User: The target is the bacterial ribosome-associated translation inhibitor RaiA: MNITLSYKDVEHREPVEREIARHKTKLSRLLKRYAPDLVQVHGAFEKHPRRAQYEFSLNLSLPTGTLHANAQGPDLRTSVKEAFAELVRQLHKHQGKLRREHEWKRKRSRRAAGD

The starting minibinder is: MTILEIFEERRKKHPDYPGDMNLAGMFPSIRVKGKEIENAFVVYNFKTRIAQVFNSMKKYVGDFKPSEIELLQ

This is the structural model for those sequences.
């Protein structure tokens, strides 16, 4: 799974990419059910020099919807870790919602046919 | 090639998915309502036929018809 990255006010990209790699494997496992070209992940990393803050944002596009996570922190590791944690939480919620909608449609269809 | 044509060609590769699926792409340069956006992230929904546009820093720009989005490269 490839994550497309955009940067603002970041001189050295390698530390950001290295930190992102720590979280990529888990996200890839959660997304392996989808065809690769149906999943798009776009990340944006910004350093806010006046506020001494780092901001990381993620958009995840799936055939069934789009998820967005954002985090700010005092360092690179915190901002990236928290954004991925939020994205994973949203993904689990999204998949649970889809499962409930599938079960509801099946129960309604079965009742209509079986009655 | 228009942005709609790009998404429609990609859609044809997945005929088994629902007609209301989303597809997304990153485009190096687009123009929307007279504003140029570099590295734009665009999410198109085949049911609503509306494209959601995000700028390079993941800020939501708006919803647009594909005809309102011009590919610059």
């Amino acid at each position: 799974m490839n994550i497309t990255l955009s940067y603002k006010d970041v001189e050295h990209r390698e530390p950001v990419e290295r930190e992102i790699a720590r979280h990529k494997t888990k996200l890839s496992r959660l997304l392996k059910r989808y065809a690769p070209d149906l999943v798009q992940v776009h990340g944006a990393f910004e350093k806010h020099p006046r506020r001494a803050q780092y901001e990381f944002s993620l958009n995840l596009s799936l055939p069934t919807g789009t998820l967005h996570a954002n985090a700010q922190g005092p360092d690179l590791r915190t901002s990236v870790k928290e954004a991925f944690a939020e994205l994973v939480r949203q993904l689990h919620k999204h998949q649970g919602k889809l499962r409930r909608e599938h079960e509801w449609k099946r129960k309604r269809s079965r009742r209509a046919a079986g009655d | 090639m228009t942005i709609l044509e790009i998404f429609e060609e990609r859609r044809k590769k997945h005929p088994d998915y629902p007609g209301d699926m989303n597809l997304a792409g990153m485009f190096p340069s687009i123009r929307v309502k007279g504003k140029e956006i570099e590295n734009a992230f665009v999410v198109y929904n085949f049911k609503t036929r509306i494209a959601q546009v995000f700028n390079s820093m993941k800020k939501y720009v708006g919803d647009f018809k594909p005809s309102e989005i011009e590919l610059l490269q």

How does it sit on the target?

Model: It has no reliably predicted placement. All structures and binding outcomes here are computed estimates, and none has been measured.

User: What would you expect the binder mutations H14Y+M57N to do to binding?

Model: Probably weaken it. Neither version docks convincingly, so contacts cannot explain the difference. The starting design remains the running best.

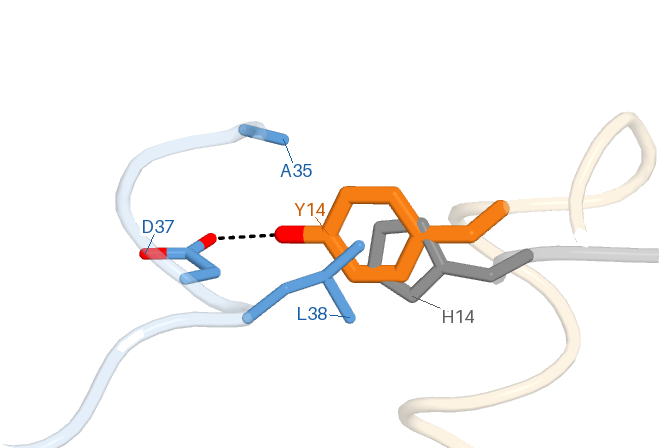
H14Y is shown near target Ala35, Asp37 and Leu38, with the old side chain gray, the new one orange and target residues blue. Each close-up shows one of several predicted models, with close polar atoms joined by dashes; a bond that most other predictions lack is treated as absent in the text.

User: Is H14M+F41Y beneficial, detrimental or neutral?

Model: Detrimental, by prediction. This mutant also lacks a dependable pose, leaving no interface to interpret.

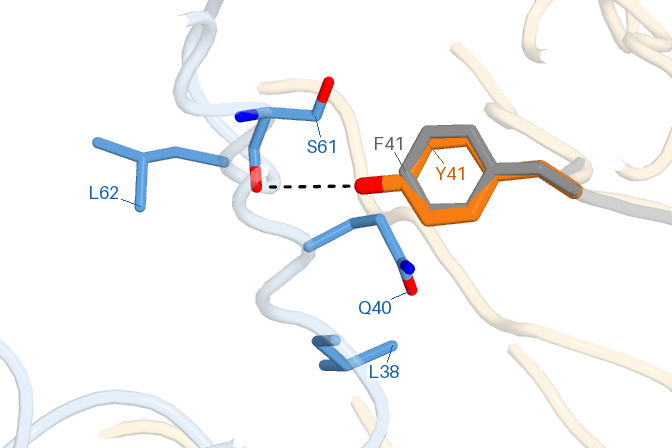
F41Y is shown near target Leu38, Gln40 and Ser61, with the old binder laid onto the new pose.

User: Which way does affinity move with K58L?

Model: Sharply upward, in the prediction. The binder now docks convincingly, with its loop residue Leu58 against target His42, Ala44, Ser57, Leu58 and Asn59. This strand surface probably accepts a compact hydrophobic group more readily than a charged lysine. K58L becomes the running best.

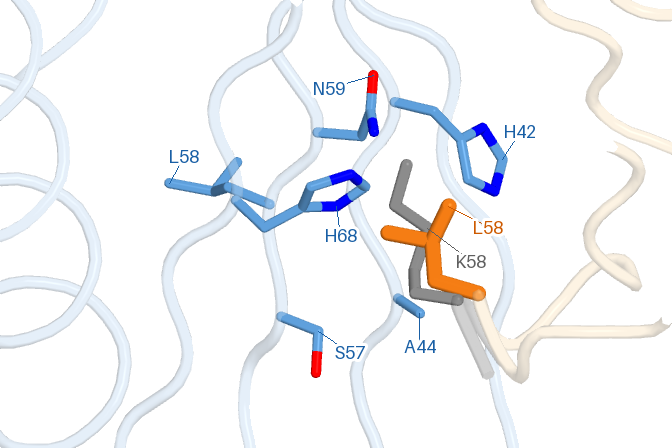
K58L is shown with target His42, Ala44, Leu58 and Asn59.

User: What should H14K+N22Q do to binding?

Model: Probably weaken it greatly. Binder Lys14 loses the histidine's hydrogen bond to target Asp37. Gln22, in the binder's first strand, adds bonds to target Leu62, Gly65 and Thr66, but binder Ser56 loses its backbone bond to target His42. Extra hydrogen bonds need not mean a better fit.

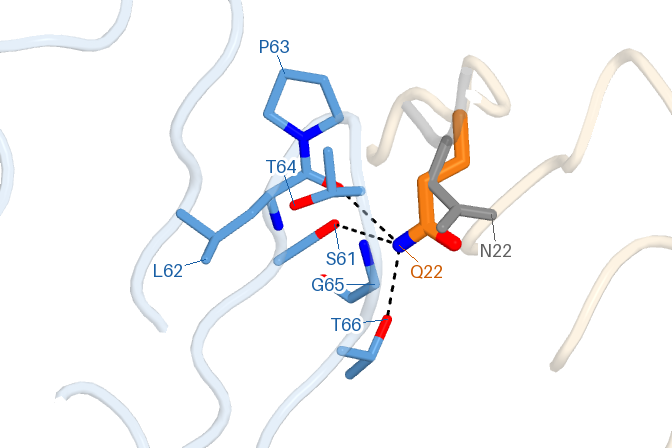
N22Q is shown with target Leu62, Pro63, Gly65 and Thr66.

User: How would you label A24N+L58F?

Model: Strongly detrimental, as modelled. Binder Ala24 rests on target Gln40 in the running best, but with both side chains enlarged, the pose becomes uncertain. Either could crowd the target's strands.

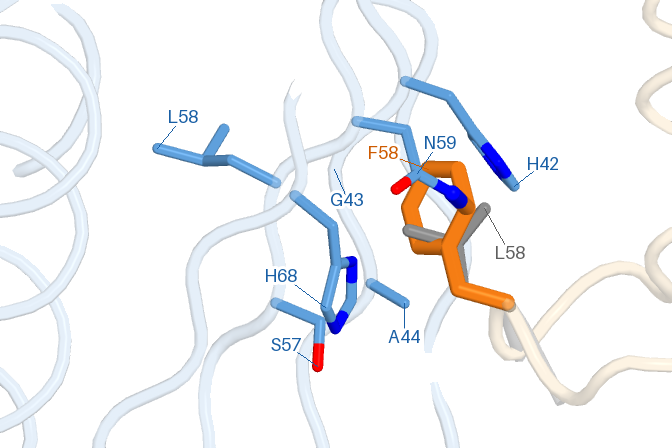
L58F is shown with target His42, Ala44 and Asn59.

User: Where does affinity go with H14M+M26H?

Model: Far downward, by prediction, and the docking becomes unreliable. Methionine cannot reproduce binder His14's hydrogen bond to target Asp37, and binder Met26's packing on target Thr4 and His42 may also suffer. Their effects cannot be separated.

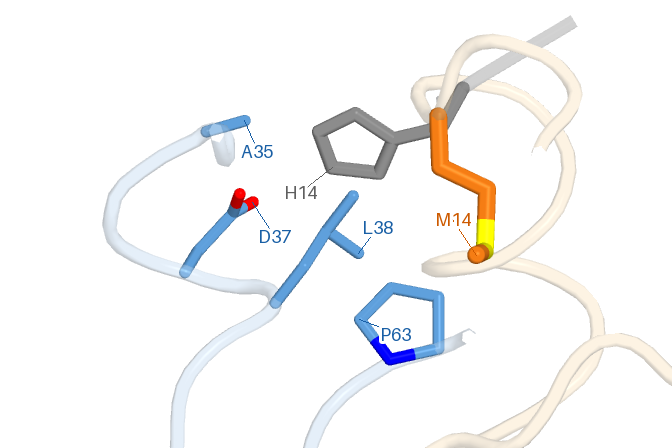
H14M is shown with target Asp37 and Leu38.

User: What do you expect from I6K+L23V?

Model: Probably stronger binding. Binder position 6, in the first helix, has no lasting target contact either way, and Val23 only grazes target Leu38, as leucine does. Binder Arg10 gains packing on target Asp37, suggesting an indirect effect. Both mutations join the running best.

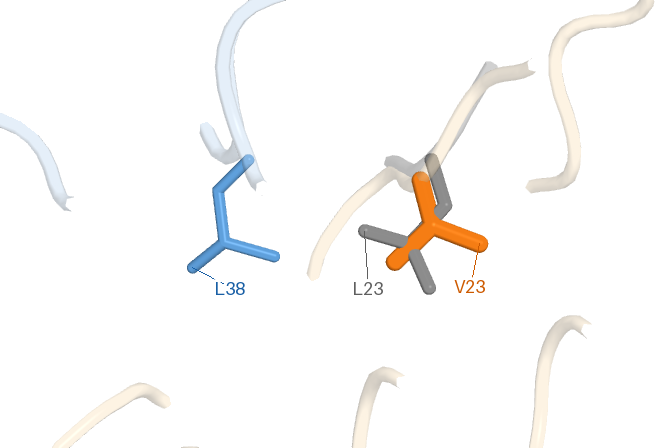
L23V is shown with target Leu38.

User: Which label fits H14M+Y17I?

Model: Strongly detrimental, computationally, with no trustworthy pose. In the running best, binder Tyr17 hydrogen-bonds to target Ala35's backbone and lies against target Leu38 and Pro63. Replacing both it and His14 strips this binder loop of side chains that combine packing with hydrogen bonding.

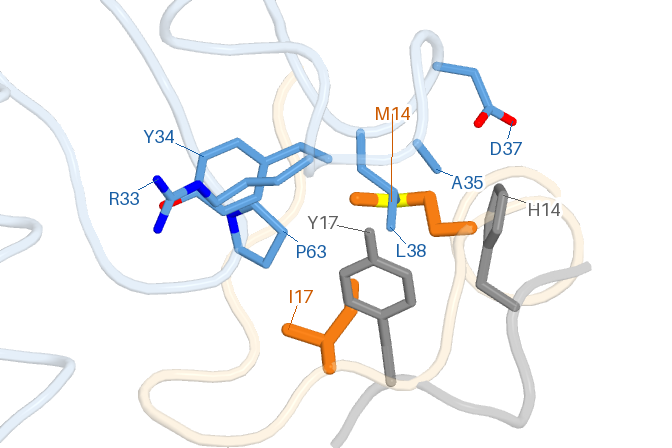
Y17I+H14M is shown near target Ala35, Asp37 and Leu38, with the mutant laid onto the earlier design's pose.

User: Does affinity rise or fall with F41N+K59H?

Model: Predicted affinity stays about level. Binder Phe41, in the fourth strand, covers target Gln40, His42, Asn59 and Ser61. Asparagine trades that for a hydrogen bond to target Asn59, which may compensate. Binder position 59 loses only a glancing contact. The running best stands.

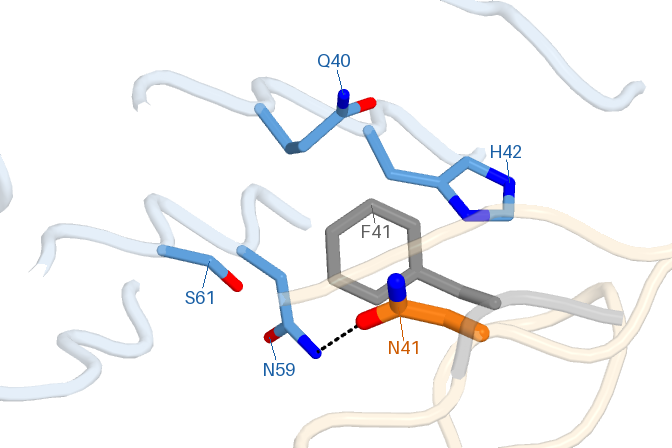
F41N is shown with target Gln40, His42, Asn59 and Ser61.

User: What would F41Y+F54T do to binding, if anything?

Model: Probably little. Binder Tyr41 retains packing only on target Gln40, and Thr54 gives up the phenylalanine's contact with target His68. New packing of binder Val43 on target Thr66 may offset this. Neither mutation is kept.

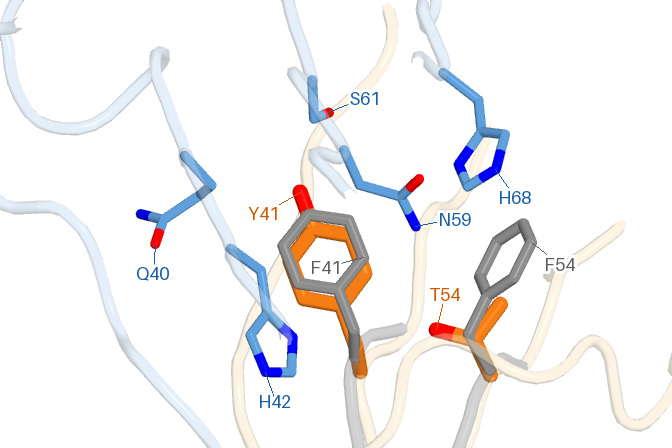
F41Y+F54T is shown with target Gln40, Asn59 and His68.

User: Is M21I+G25R helpful, harmful or neutral?

Model: Very harmful, by prediction, and the binder no longer settles clearly. Its Met21 normally lies on target Leu38 and Pro63, while Gly25 skims target Gln40. Either branched isoleucine or bulky arginine might spoil that fit.

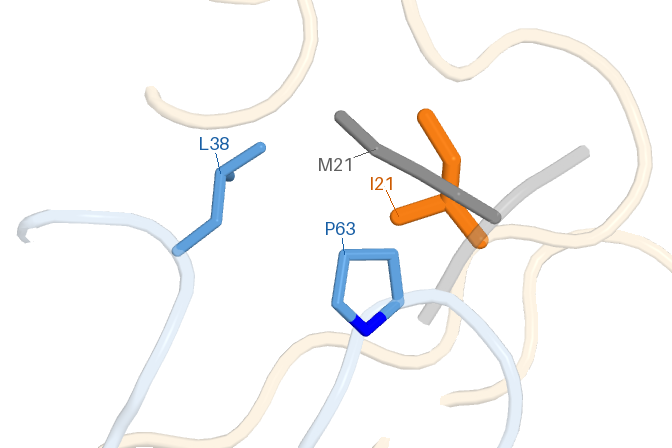
M21I is shown with target Leu38 and Pro63.

User: Which direction does affinity take with M57W?

Model: Steeply downward, as modelled. Binder Met57 reaches from its loop to target Ser6, Tyr7, Lys8 and Ala44, whereas tryptophan touches only Lys8. A rigid double ring probably cannot follow this surface as a flexible chain does.

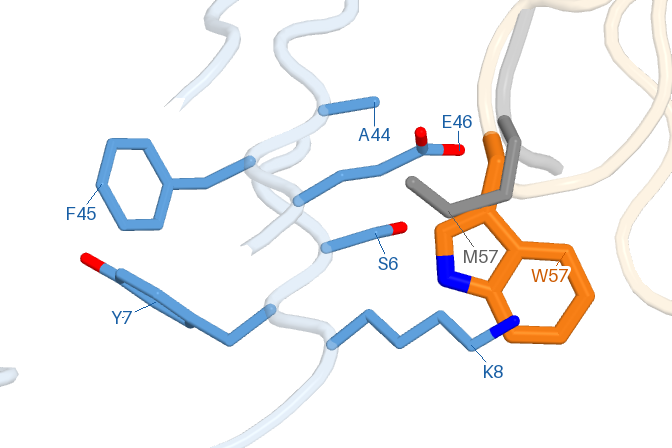
M57W is shown with target Ser6, Tyr7, Lys8 and Ala44.

User: How should Y17M affect binding?

Model: Probably weaken it. Methionine keeps the packing on target Leu38 and Pro63 but loses both the hydrogen bond and the packing at target Ala35. Tyrosine's reach and hydroxyl therefore seem to matter.

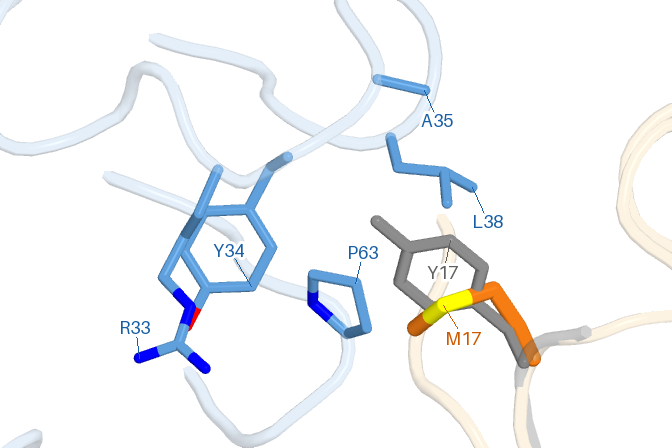
Y17M is shown with target Ala35, Leu38 and Pro63.

User: What label goes with R10V+L58Y?

Model: Strongly detrimental, by prediction. Valine in the binder's helix loses arginine's bond to target Asp37's backbone and scarcely reaches Asp37 or Leu38. Binder Tyr58 keeps only target His42 from leucine's broad patch, and binder Ser56 loses its bond there. Both ends of the interface suffer.

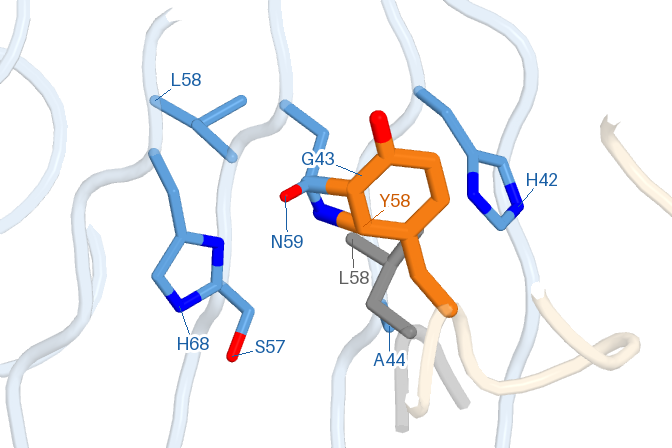
L58Y is shown with target His42, Ala44 and Asn59.

User: Where does N22R take affinity?

Model: Far downward, computationally. Arginine keeps the backbone bond to target Pro63 and adds packing on target Gly65, but binder Tyr17 loses packing on target Ala35, and binder Met21 on target Leu38. A longer side chain here may displace its neighbors, which would also fit the glutamine mutant's decline.

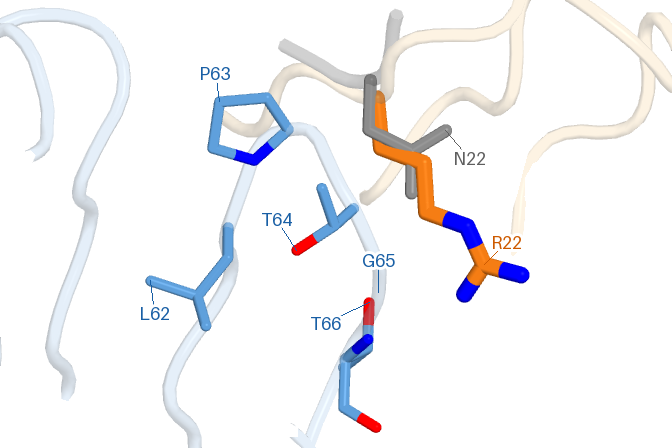
N22R is shown with target Pro63 and Gly65.

User: What would you expect of M26N+Q52K?

Model: Probably much stronger binding. Where methionine only packs, binder Asn26 hydrogen-bonds to target Thr4 and His42. Binder Asn39 gains a bond to target Ser6, although binder Met57 leaves Ser6 and Tyr7. Position 52 has no stable target contact either way, so Asn26 is the likelier cause, though it is not tested alone. Both mutations enter the running best.

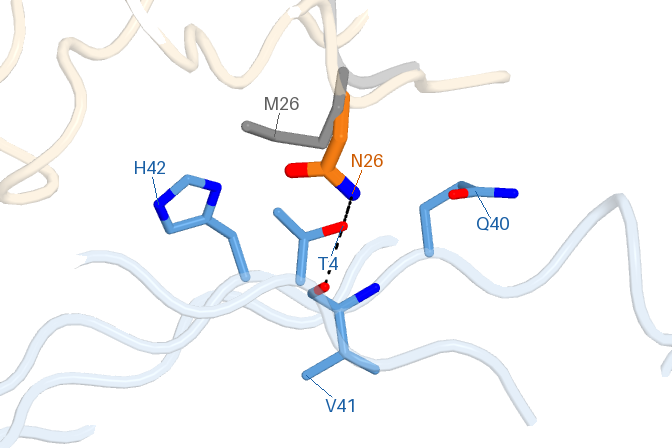
M26N is shown with target Thr4 and His42.

User: Is F41P+L58S beneficial, detrimental or neutral?

Model: Detrimental, as modelled. Binder Pro41 retains only target His42, and Ser58 merely brushes the patch that leucine covers. Serine is probably too small, and proline may also distort the binder's strand.

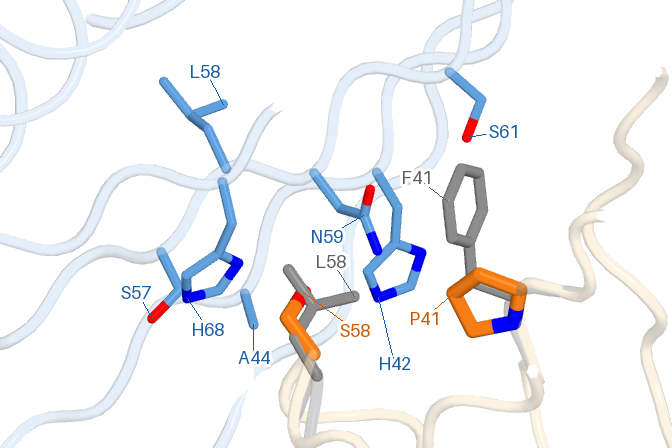
L58S+F41P is shown with target His42, Ala44, Asn59 and Ser61.

User: Which way does affinity go with G25Y+N26Q?

Model: Sharply downward, by prediction. Binder Tyr25 still only skims target Gln40. Gln26, one carbon longer than asparagine, loses the bonds to target Thr4 and His42, and binder Asn39 loses its bond to target Ser6. A new salt bridge from binder Arg10 to target Asp37 does not make up for the losses.

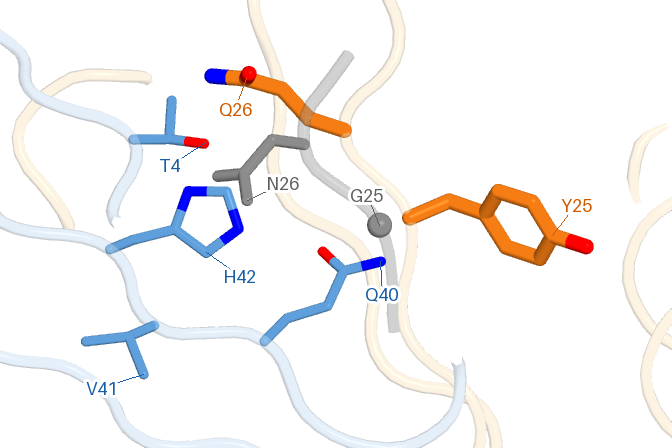
N26Q+G25Y is shown with target Thr4, Gln40 and His42.

User: Which design is best overall, and what does this target want?

Model: The best carries I6K+L23V+M26N+Q52K+K58L, docks with confidence and is predicted to bind far better than the start: MTILEKFEERRKKHPDYPGDMNVAGNFPSIRVKGKEIENAFVVYNFKTRIAKVFNSMLKYVGDFKPSEIELLQ

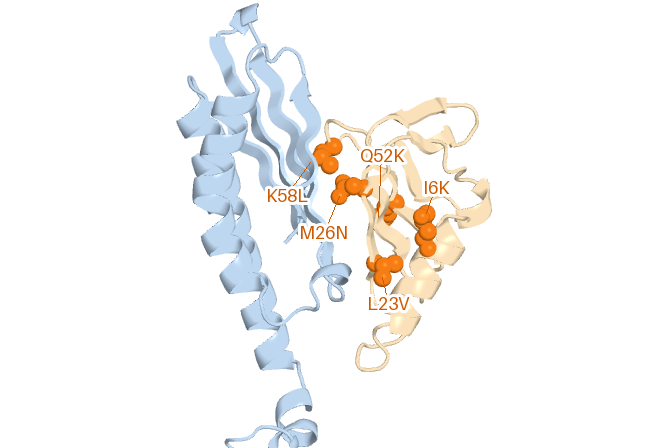
The final complex shows the target in pale blue, the binder in pale orange and the side chains changed from the start as orange spheres.

On the target's strands, the predictions favor a medium-sized hydrophobic residue at binder position 58, the clearest single gain, with flexible Met57 beside it and a short polar Asn26 bonding to target Thr4 and His42. Binder Asn39 and Ser56 add hydrogen bonds, while Phe41 packs broadly but appears replaceable by asparagine or tyrosine.

Around target Ala35, Asp37, Leu38 and Pro63, they favor binder Tyr17 for packing and hydrogen bonding together, and compact Asn22. Binder Arg10, His14 and Met21 also look worth keeping, though they are only changed in pairs.

The predictions argue against tryptophan at binder position 57, arginine at 22 and lysine at 58. Less certainly, since the evidence comes from paired mutations, they disfavor aromatic rings or serine at 58, histidine or glutamine at 26, and larger side chains at 24 and 25.